# Minibinder substitutions against a gammaproteobacterial response regulator

The surface covered by the binder combined an exposed β-strand with a neighboring helical face, where hydrophobic side chains lay among charged and polar ones. It belonged to a two-component system DNA-binding response regulator from Gammaproteobacteria. The 82-residue minibinder laid its first helix across that face and paired its first strand with the target's strand.

Target sequence: MARGEFREDLYYRLNVVSLKIPALAERTEDIPLLANHLLRQAAERHKPFVRAFSTDAMKRLMTASWPGNVRQLVNVIEQCVALTSSPVISDALVEQALEGENTGAANLC

Starting binder sequence: SLMERRRLAFNEIMDHIIEFMLAVEDIWEENGEKGGMVVLKLKKDGEAEVTVHVKSPKVRRLLKREARRIKRIIREINKKYQ

This is the structural model for those sequences.
């Protein structure tokens, strides 16, 4: 960890956080906060070596339509962690996880 | 340190905020609500404000119960790490 101090963007979030439910796609500015938190949770449970989304992965998360809102976001991130062998989640993995959710979980068949 | 305590509090608060968001989505889905809005705002004094705008009185009651719950949890977490 670079400096051991509280990151300013997280502190600012604690003091001024506005979350609008249910339309996650209307609040794309919330996505980095939620996704990074969810990634940390999933990594701690399954693959502690996972540390971050790539810049392109985060862009892809922010541009998705999210018809399943936060529950879909949770599932997509869990799937990315389950599939990755790298500490940084790629945009390709995010795309793959989004396709699985959008096809109505075709793998259930 | 103070910064570490603030980070720990925020992480714990975020766990509960996500659970709150999932609970709101479940209530919406179970009751067919499509046009409502819930806004949660974290304030500097360690309190949360939750605004509920929905048409159904039943859904409004359920969401206000969840709002009271998350506000209490956030207050307790902030006291724990003060």
């Amino acid at each position: 960890m670079a400096r051991g101090e509280f990151r300013e963007d997280l502190y600012y979030r604690l003091n001024v956080v506005s979350l609008k439910i249910p339309a996650l796609a209307e609040r794309t500015e919330d996505i980095p906060l939620l996704a990074n938190h969810l990634l940390r949770q999933a990594a701690e449970r399954h693959k502690p070596f996972v540390r971050a989304f790539s810049t392109d992965a985060m862009k892809r998360l922010m541009t998705a339509s999210w018809p399943g809102n936060v529950r879909q976001l949770v599932n997509v991130i869990e799937q990315c962690v389950a599939l990755t062998s790298s500490p940084v989640i790629s945009d390709a993995l995010v795309e793959q996880a989004l396709e699985g959710e959008n096809t109505g979980a075709a793998n259930l068949c | 340190s103070l910064m570490e305590r603030r980070r720990l509090a925020f992480n714990e608060i975020m766990d509960h905020i996500i659970e709150f968001m999932l609970a709101v989505e479940d209530i919406w889905e179970e009751n067919g609500e499509k046009g409502g809005m819930v806004v949660l705002k974290l304030k500097k004094d360690g309190e949360a404000e939750v605004t509920v705008h929905v048409k159904s009185p039943k859904v409004r009651r359920l969401l206000k119960r969840e709002a009271r719950r998350i506000k209490r949890i956030i207050r307790e977490i902030n006291k724990k790490y003060q």

All structures and binding effects described here were computed rather than measured. Each mutant was made from, and compared with, the best design at that point, called the parent. Residues belong to the binder unless marked as the target's.

## Pro57Lys

With Pro57Lys, predicted binding was essentially unaffected. Neither proline nor lysine made steady contact with the target from this position in the second helix. Elsewhere, Met3 lost its contact with target Phe6 at no evident cost. The parent was kept.

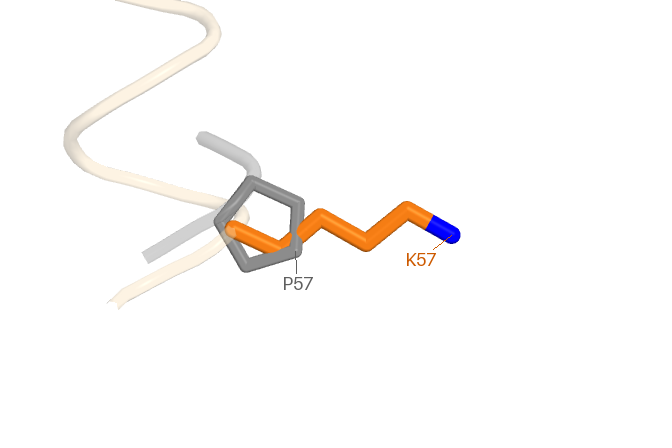
Pro57Lys, with the old side chain in gray and the new one in orange; target residues, blue in close-ups, were too distant to be drawn here. Here and below, any dashes link polar atoms that lie close in one sampled model; a bond that most other predictions lack is treated as absent in the text.

## Lys44Asn

In simulations of the complex, the Lys44Asn mutant was predicted to bind about as favorably as the parent. The lysine, in the loop after the first strand, had no steady partner, and asparagine only grazed target Arg13. The substitution was not carried forward.

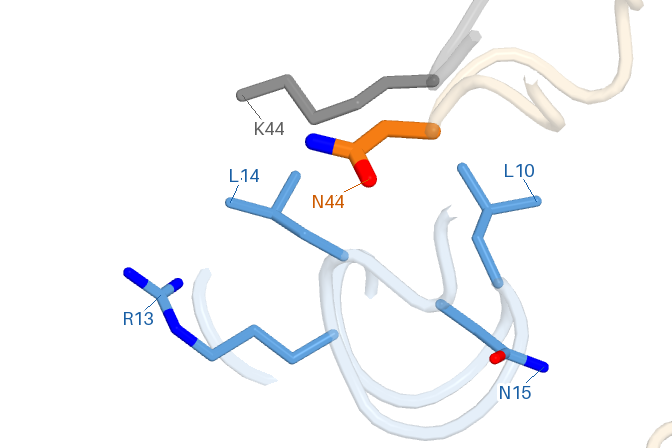
Lys44Asn with target Leu10, Arg13, Leu14 and Asn15.

## Met14His and Glu25Val

Met14His with Glu25Val was predicted to be highly unfavorable. In the parent's first helix, Met14 rested against target Leu33 and His37, while Glu25 hydrogen-bonded to the backbone of target Val70 and Arg71. The mutant could not be placed reliably on the target. Valine cannot make those hydrogen bonds, and histidine is more polar and rigid than methionine, so either could have been responsible. Both were dropped.

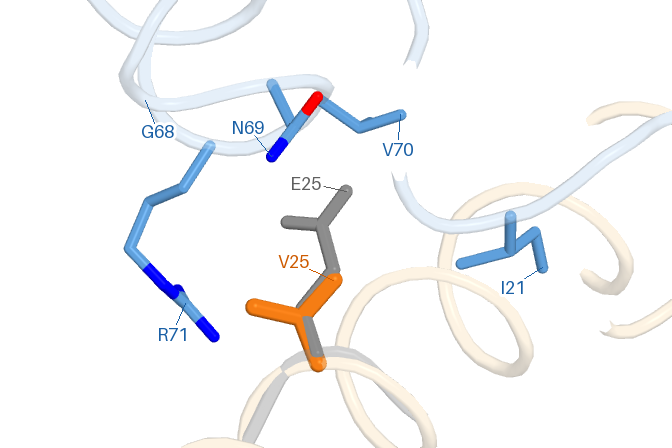
Glu25Val, with the mutant laid onto the parent's pose, near target Asn69, Val70 and Arg71.

## Arg7Lys and Lys44Gln

Our model suggested that Arg7Lys with Lys44Gln did not appreciably affect recognition of the target. Arg7, in the first helix, had no steady contact, and the similarly charged lysine only brushed target Tyr12. Loop position 44 remained without a partner. The parent stayed.

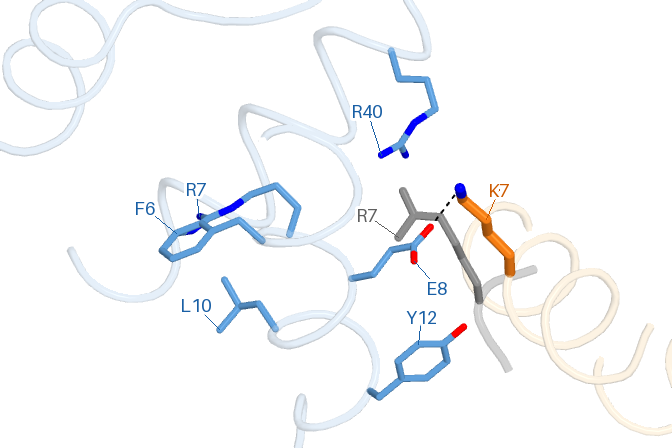
Arg7Lys near target Phe6, Glu8, Tyr12 and Arg40.

## Asp15Asn and Glu25Phe

Carrying Asp15Asn and Glu25Phe, the binder was predicted to bind worse than the parent. Both removed first-helix carboxylates: Asp15 had hydrogen-bonded to target His37 and Gln41, and Glu25 to the backbone of target Val70 and Arg71. No trustworthy arrangement of the mutant complex emerged. Disrupted hydrogen bonding was a plausible cause, though neither substitution was tested alone. Neither was kept.

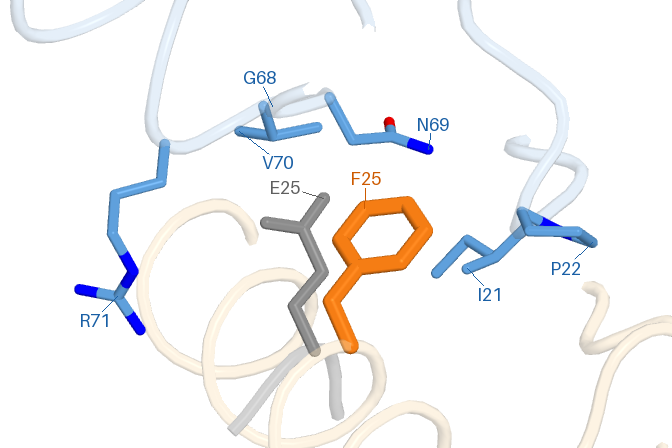
Glu25Phe near target Ile21, Asn69, Val70 and Arg71.

## Met37Gln

With Met37Gln, predicted binding improved. Both side chains lay against target Lys20 from the binder's first strand, and the only contact change was that Trp28 lost target Ile21, which did not explain the gain. A polar amide may simply have suited the neighboring lysine better than methionine did. This mutant became the parent.

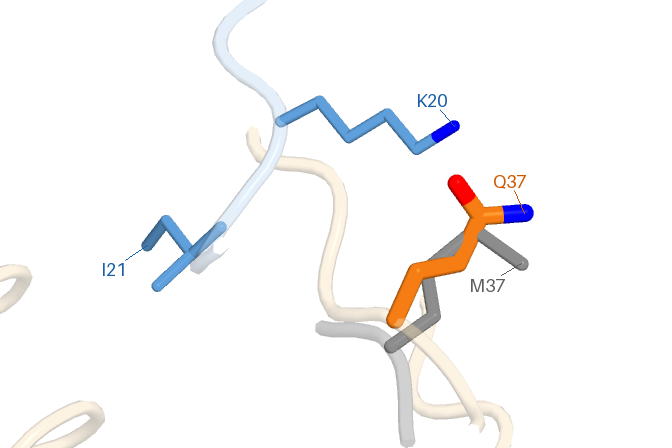
Met37Gln beside target Lys20 and Ile21.

## Lys41Arg

In simulations, the Lys41Arg mutant was computed to bind about as favorably as the parent. Lys41, in the first strand, touched target Ser18. The longer arginine reached target Val16 as well, and Met3 picked up target Arg13. The added contacts brought no clear benefit, and lysine was retained.

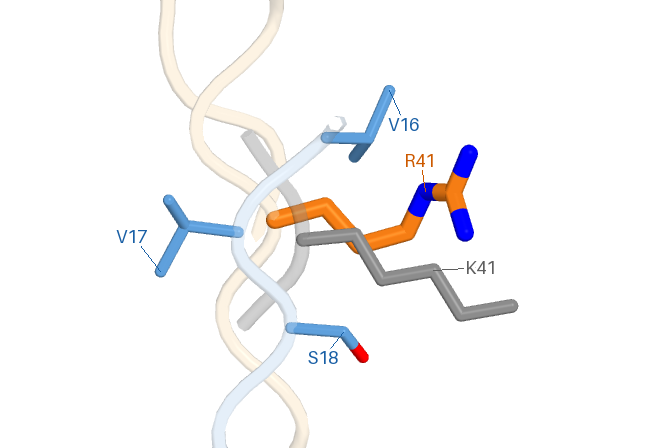
Lys41Arg beside target Val16, Val17 and Ser18.

## Gln37Met and Lys64Glu

Gln37Met with Lys64Glu was computed to be unfavorable. The restored methionine still met target Lys20, and Trp28 regained target Ile21, while position 64 in the second helix had no steady contact in either form. However, Val38 and Leu40 lost their backbone hydrogen bonds to target Ile21 and Leu19, and Met21 lost target Ile21. The result fitted the earlier preference for glutamine, although an indirect effect of the charge reversal at 64 remained possible. The parent was kept.

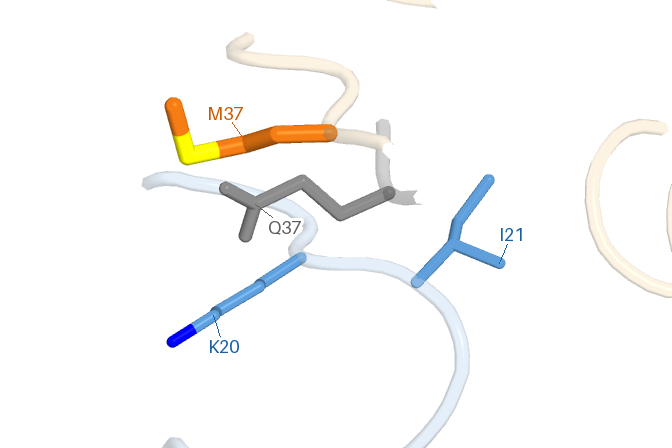
Gln37Met beside target Lys20 and Ile21.

## Met14Gln and Ile18Val

Our model suggested that Met14Gln with Ile18Val severely hindered recognition of the target. A helical turn apart, Met14 had covered target Leu33 and His37, and Ile18 target His37 and Leu38. The mutant's placement was too uncertain to assign contacts. Making one side chain polar and shortening the other probably weakened this hydrophobic patch, and the pair was discarded.

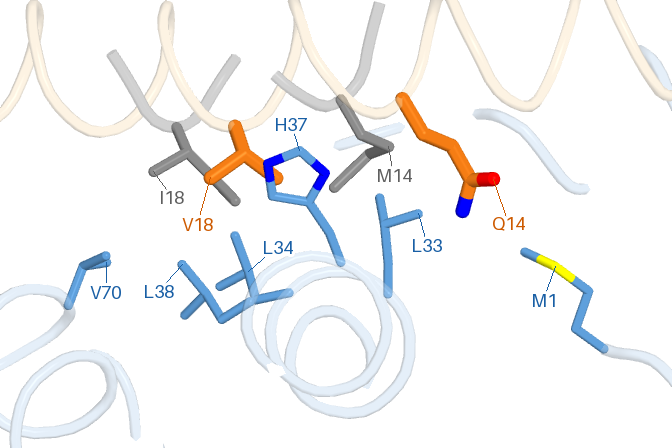
Met14Gln and Ile18Val near target Leu33, Leu34, His37 and Leu38.

## Met3Glu and Asn11Phe

Carrying Met3Glu and Asn11Phe, the binder was predicted to bind better than the parent. Both lay early in the first helix. Met3 had no steady contact in this parent, whereas glutamate formed a salt bridge with target Arg13. Phenylalanine traded asparagine's hydrogen bond to target Arg40 for packing against target Glu8 and Arg40. Arg7 also reached target Asp9, and Asp15 added a backbone hydrogen bond to target His37.

Charge pairing, the broad aromatic surface or both could have accounted for the gain. The double mutant became the parent.

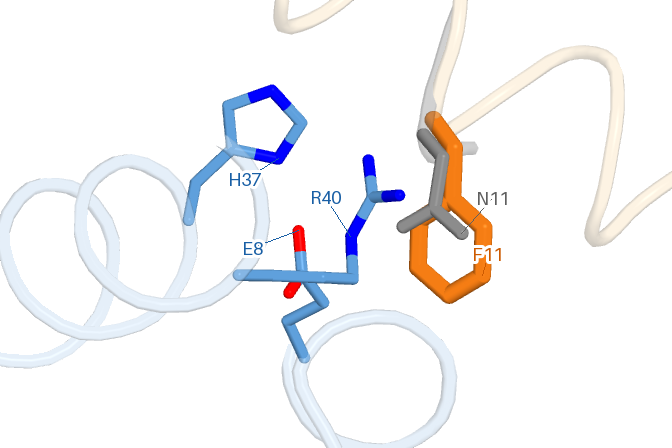
Asn11Phe with target Glu8, His37 and Arg40.

## Phe11Glu and Asp15Arg

With Phe11Glu and Asp15Arg, predicted binding suffered. Glu11 replaced the aromatic packing with a salt bridge to target Arg40 and a hydrogen bond to target His37. Arg15 merely leaned on target Gln41, giving up aspartate's hydrogen bonds. Glu3, Arg7 and Phe10 also lost target Arg13, Asp9 and Glu8, respectively. The losses apparently outweighed the new contacts, and the parent stayed.

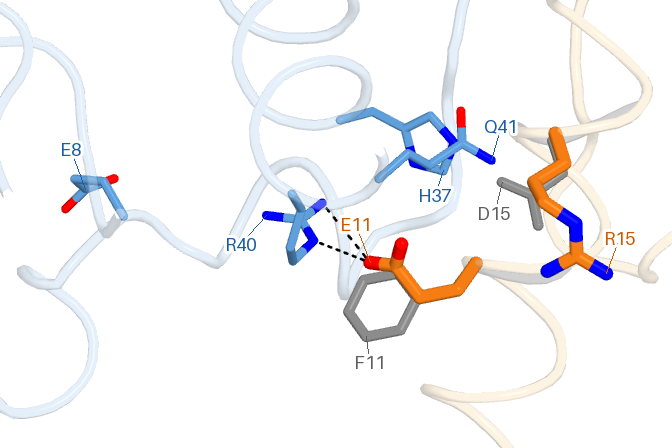
Phe11Glu and Asp15Arg with target Glu8, His37, Arg40 and Gln41.

## His16Ala

In simulations, the His16Ala mutant was predicted to bind less favorably than the parent. Neither residue made steady target contact from this first-helix position. Elsewhere, Ile18 gained target His37 and Val38 lost target Ile21, shifts that offered no clear explanation. Histidine was retained.

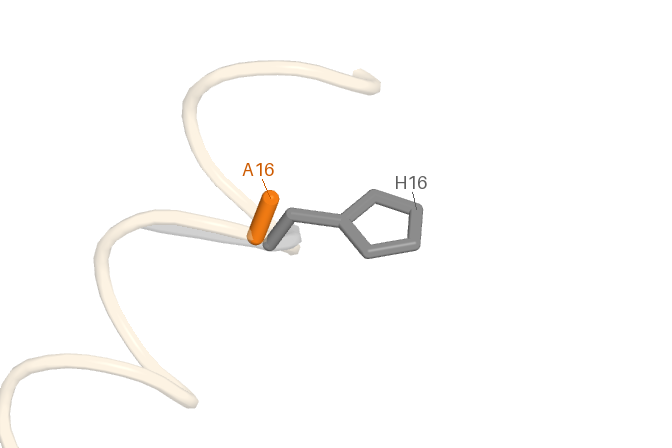
His16Ala, with no target residue near enough to be drawn.

## Met14Leu and Met21Lys

Met14Leu with Met21Lys was predicted to be highly unfavorable. Met14 had contacted target Leu33 and His37, and Met21, farther along the helix, had nestled among target Leu19, Ile21, Leu34 and Val70. The mutant had no dependable binding geometry. Burying a charge among those hydrophobic residues was a likely penalty, but the branched leucine at 14 may also have fitted poorly. Both were dropped.

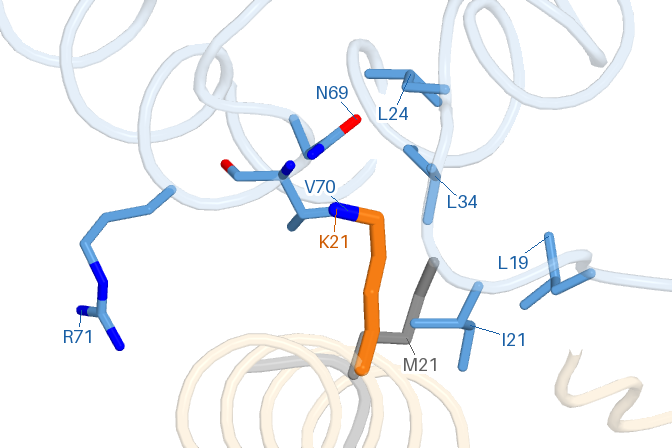
Met21Lys, with the mutant laid onto the parent's pose, among target Leu19, Ile21, Leu34 and Val70.

## Lys43Leu

Our model suggested that Lys43Leu hindered recognition of the target. Lys43, at the end of the first strand, had made a backbone hydrogen bond to target Tyr12. Leucine held no steady contact, and Glu3 came close to the like-charged target Asp9. Since the lost bond involved the backbone, the side chain probably acted indirectly, through local positioning. Lysine was kept.

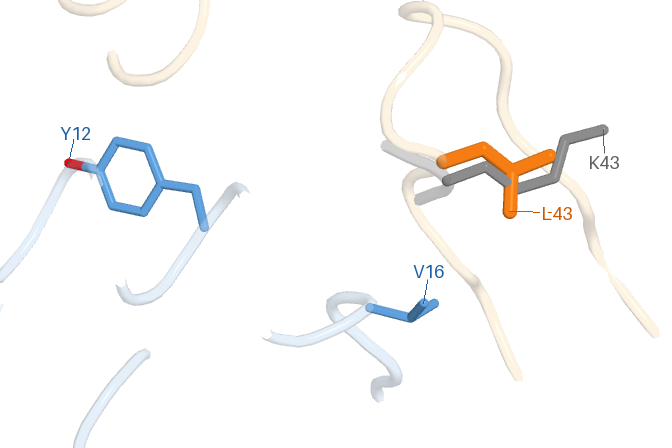
Lys43Leu near target Tyr12 and Val16.

## Leu22Val and Leu42Arg

Carrying Leu22Val and Leu42Arg, the binder was predicted to bind far worse than the parent. In the first helix, Leu22 had pressed against target Val70 and Arg71, which the shorter valine scarcely reached. In the strand, Leu42 had packed against target Tyr12 and paired its backbone with target Val17, whereas arginine only skimmed target Asn15 and Val16. Contacts of Arg7, Phe10 and Phe11 also shifted. Losing either leucine could have loosened the interface, and neither substitution was adopted.

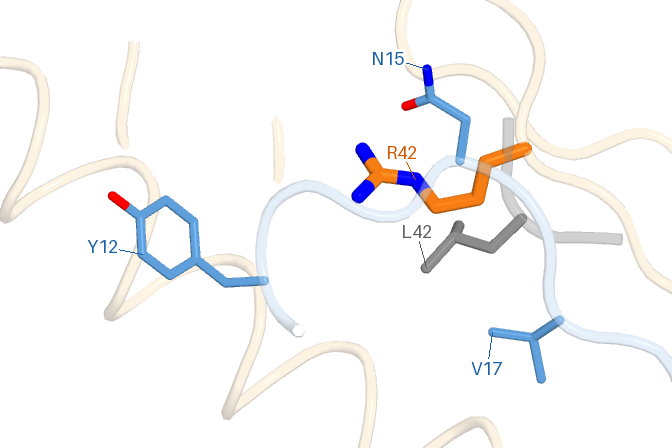
Leu42Arg near target Tyr12, Asn15 and Val17.

## Glu3Gln and Phe10Leu

With Glu3Gln and Phe10Leu, predicted binding suffered greatly. Neutral glutamine lost the salt bridge to target Arg13. The Phe10 ring had spanned target Glu8, Asp9, Tyr12 and Leu33, but leucine held none of them steadily. Phe11 also lost target Glu8, and Val38 target Ile21. The start of the helix seemed to lose its hold, though the two effects could not be separated. The parent stayed.

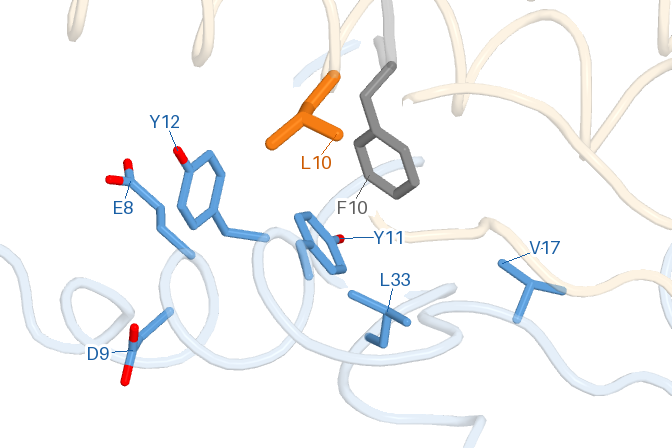
Phe10Leu with target Glu8, Asp9, Tyr12 and Leu33.

## Asp15Arg

In simulations, the Asp15Arg single mutant was computed to bind less favorably than the parent. Aspartate's hydrogen bonds to target His37 and Gln41 gave way to glancing contacts, and Phe11 exchanged target Glu8 for those residues. A long, positive side chain near target Arg40 probably suited the site less than a short acid. This substitution could thus have explained the earlier decline in combination with Phe11Glu. Aspartate was retained.

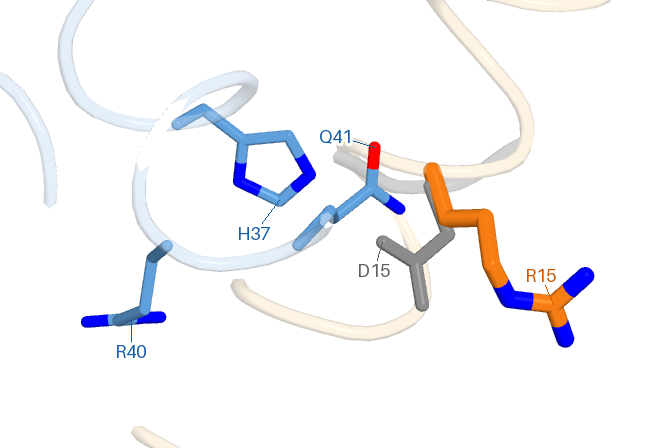
Asp15Arg with target His37, Arg40 and Gln41.

## Gln37Glu and Leu63Val

Gln37Glu with Leu63Val was computed to be favorable. Glutamate kept glutamine's packing against target Lys20 and added a salt bridge to it. Position 63, in the second helix, had no steady target contact before or after. The charge pair was the likelier source of the gain, although no mutant isolated it. Both substitutions were carried forward.

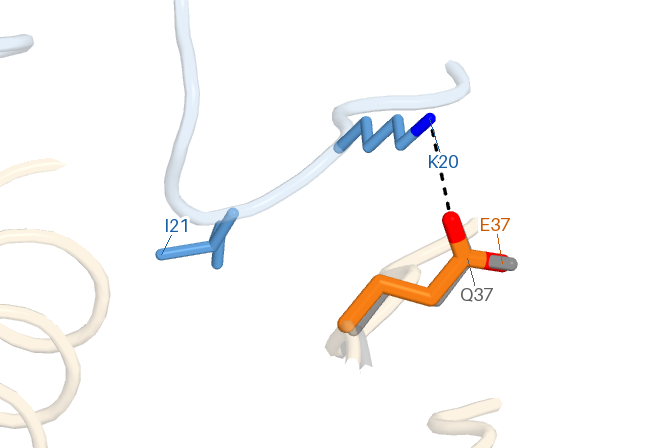
Gln37Glu beside target Lys20 and Ile21.

## Met3Glu, Asn11Phe, Met37Glu and Leu63Val together

The last mutant was the best design overall. With these four substitutions, it was predicted to bind far better than the starting binder, and its interface was modelled with confidence.

Final binder sequence: SLEERRRLAFFEIMDHIIEFMLAVEDIWEENGEKGGEVVLKLKKDGEAEVTVHVKSPKVRRLVKREARRIKRIIREINKKYQ

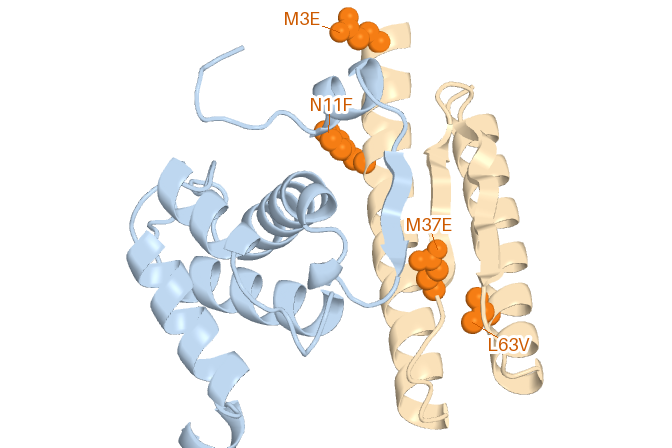
The final complex, with the target in pale blue, the binder in pale orange and the side chains that differ from the start as orange spheres.

## What the predictions favored

The predictions favored a hydrophobic face on the first helix: an aromatic ring at 10 against target Glu8, Asp9 and Tyr12, Met14 and Ile18 over target Leu33, His37 and Leu38, and Met21 and Leu22 around target Val70. Alongside it, Val38, Leu40 and Leu42 paired backbones with target Ile21, Leu19 and Val17. Mutants with smaller or more polar side chains on that face or at 42 fared worst, although all carried paired substitutions.

Around this core, the favored designs placed acids at 3 for target Arg13, at 15 for target His37 and Gln41, and at 25 for the backbone of target Val70 and Arg71. Asp26, never varied, paired with target Arg71. They also carried phenylalanine at 11 and glutamine or glutamate at 37, facing target Lys20. The predictions argued against arginine at 15, leucine at 43 and probably nonpolar residues at 25, and against treating a residue without steady contacts, such as His16, as free to change.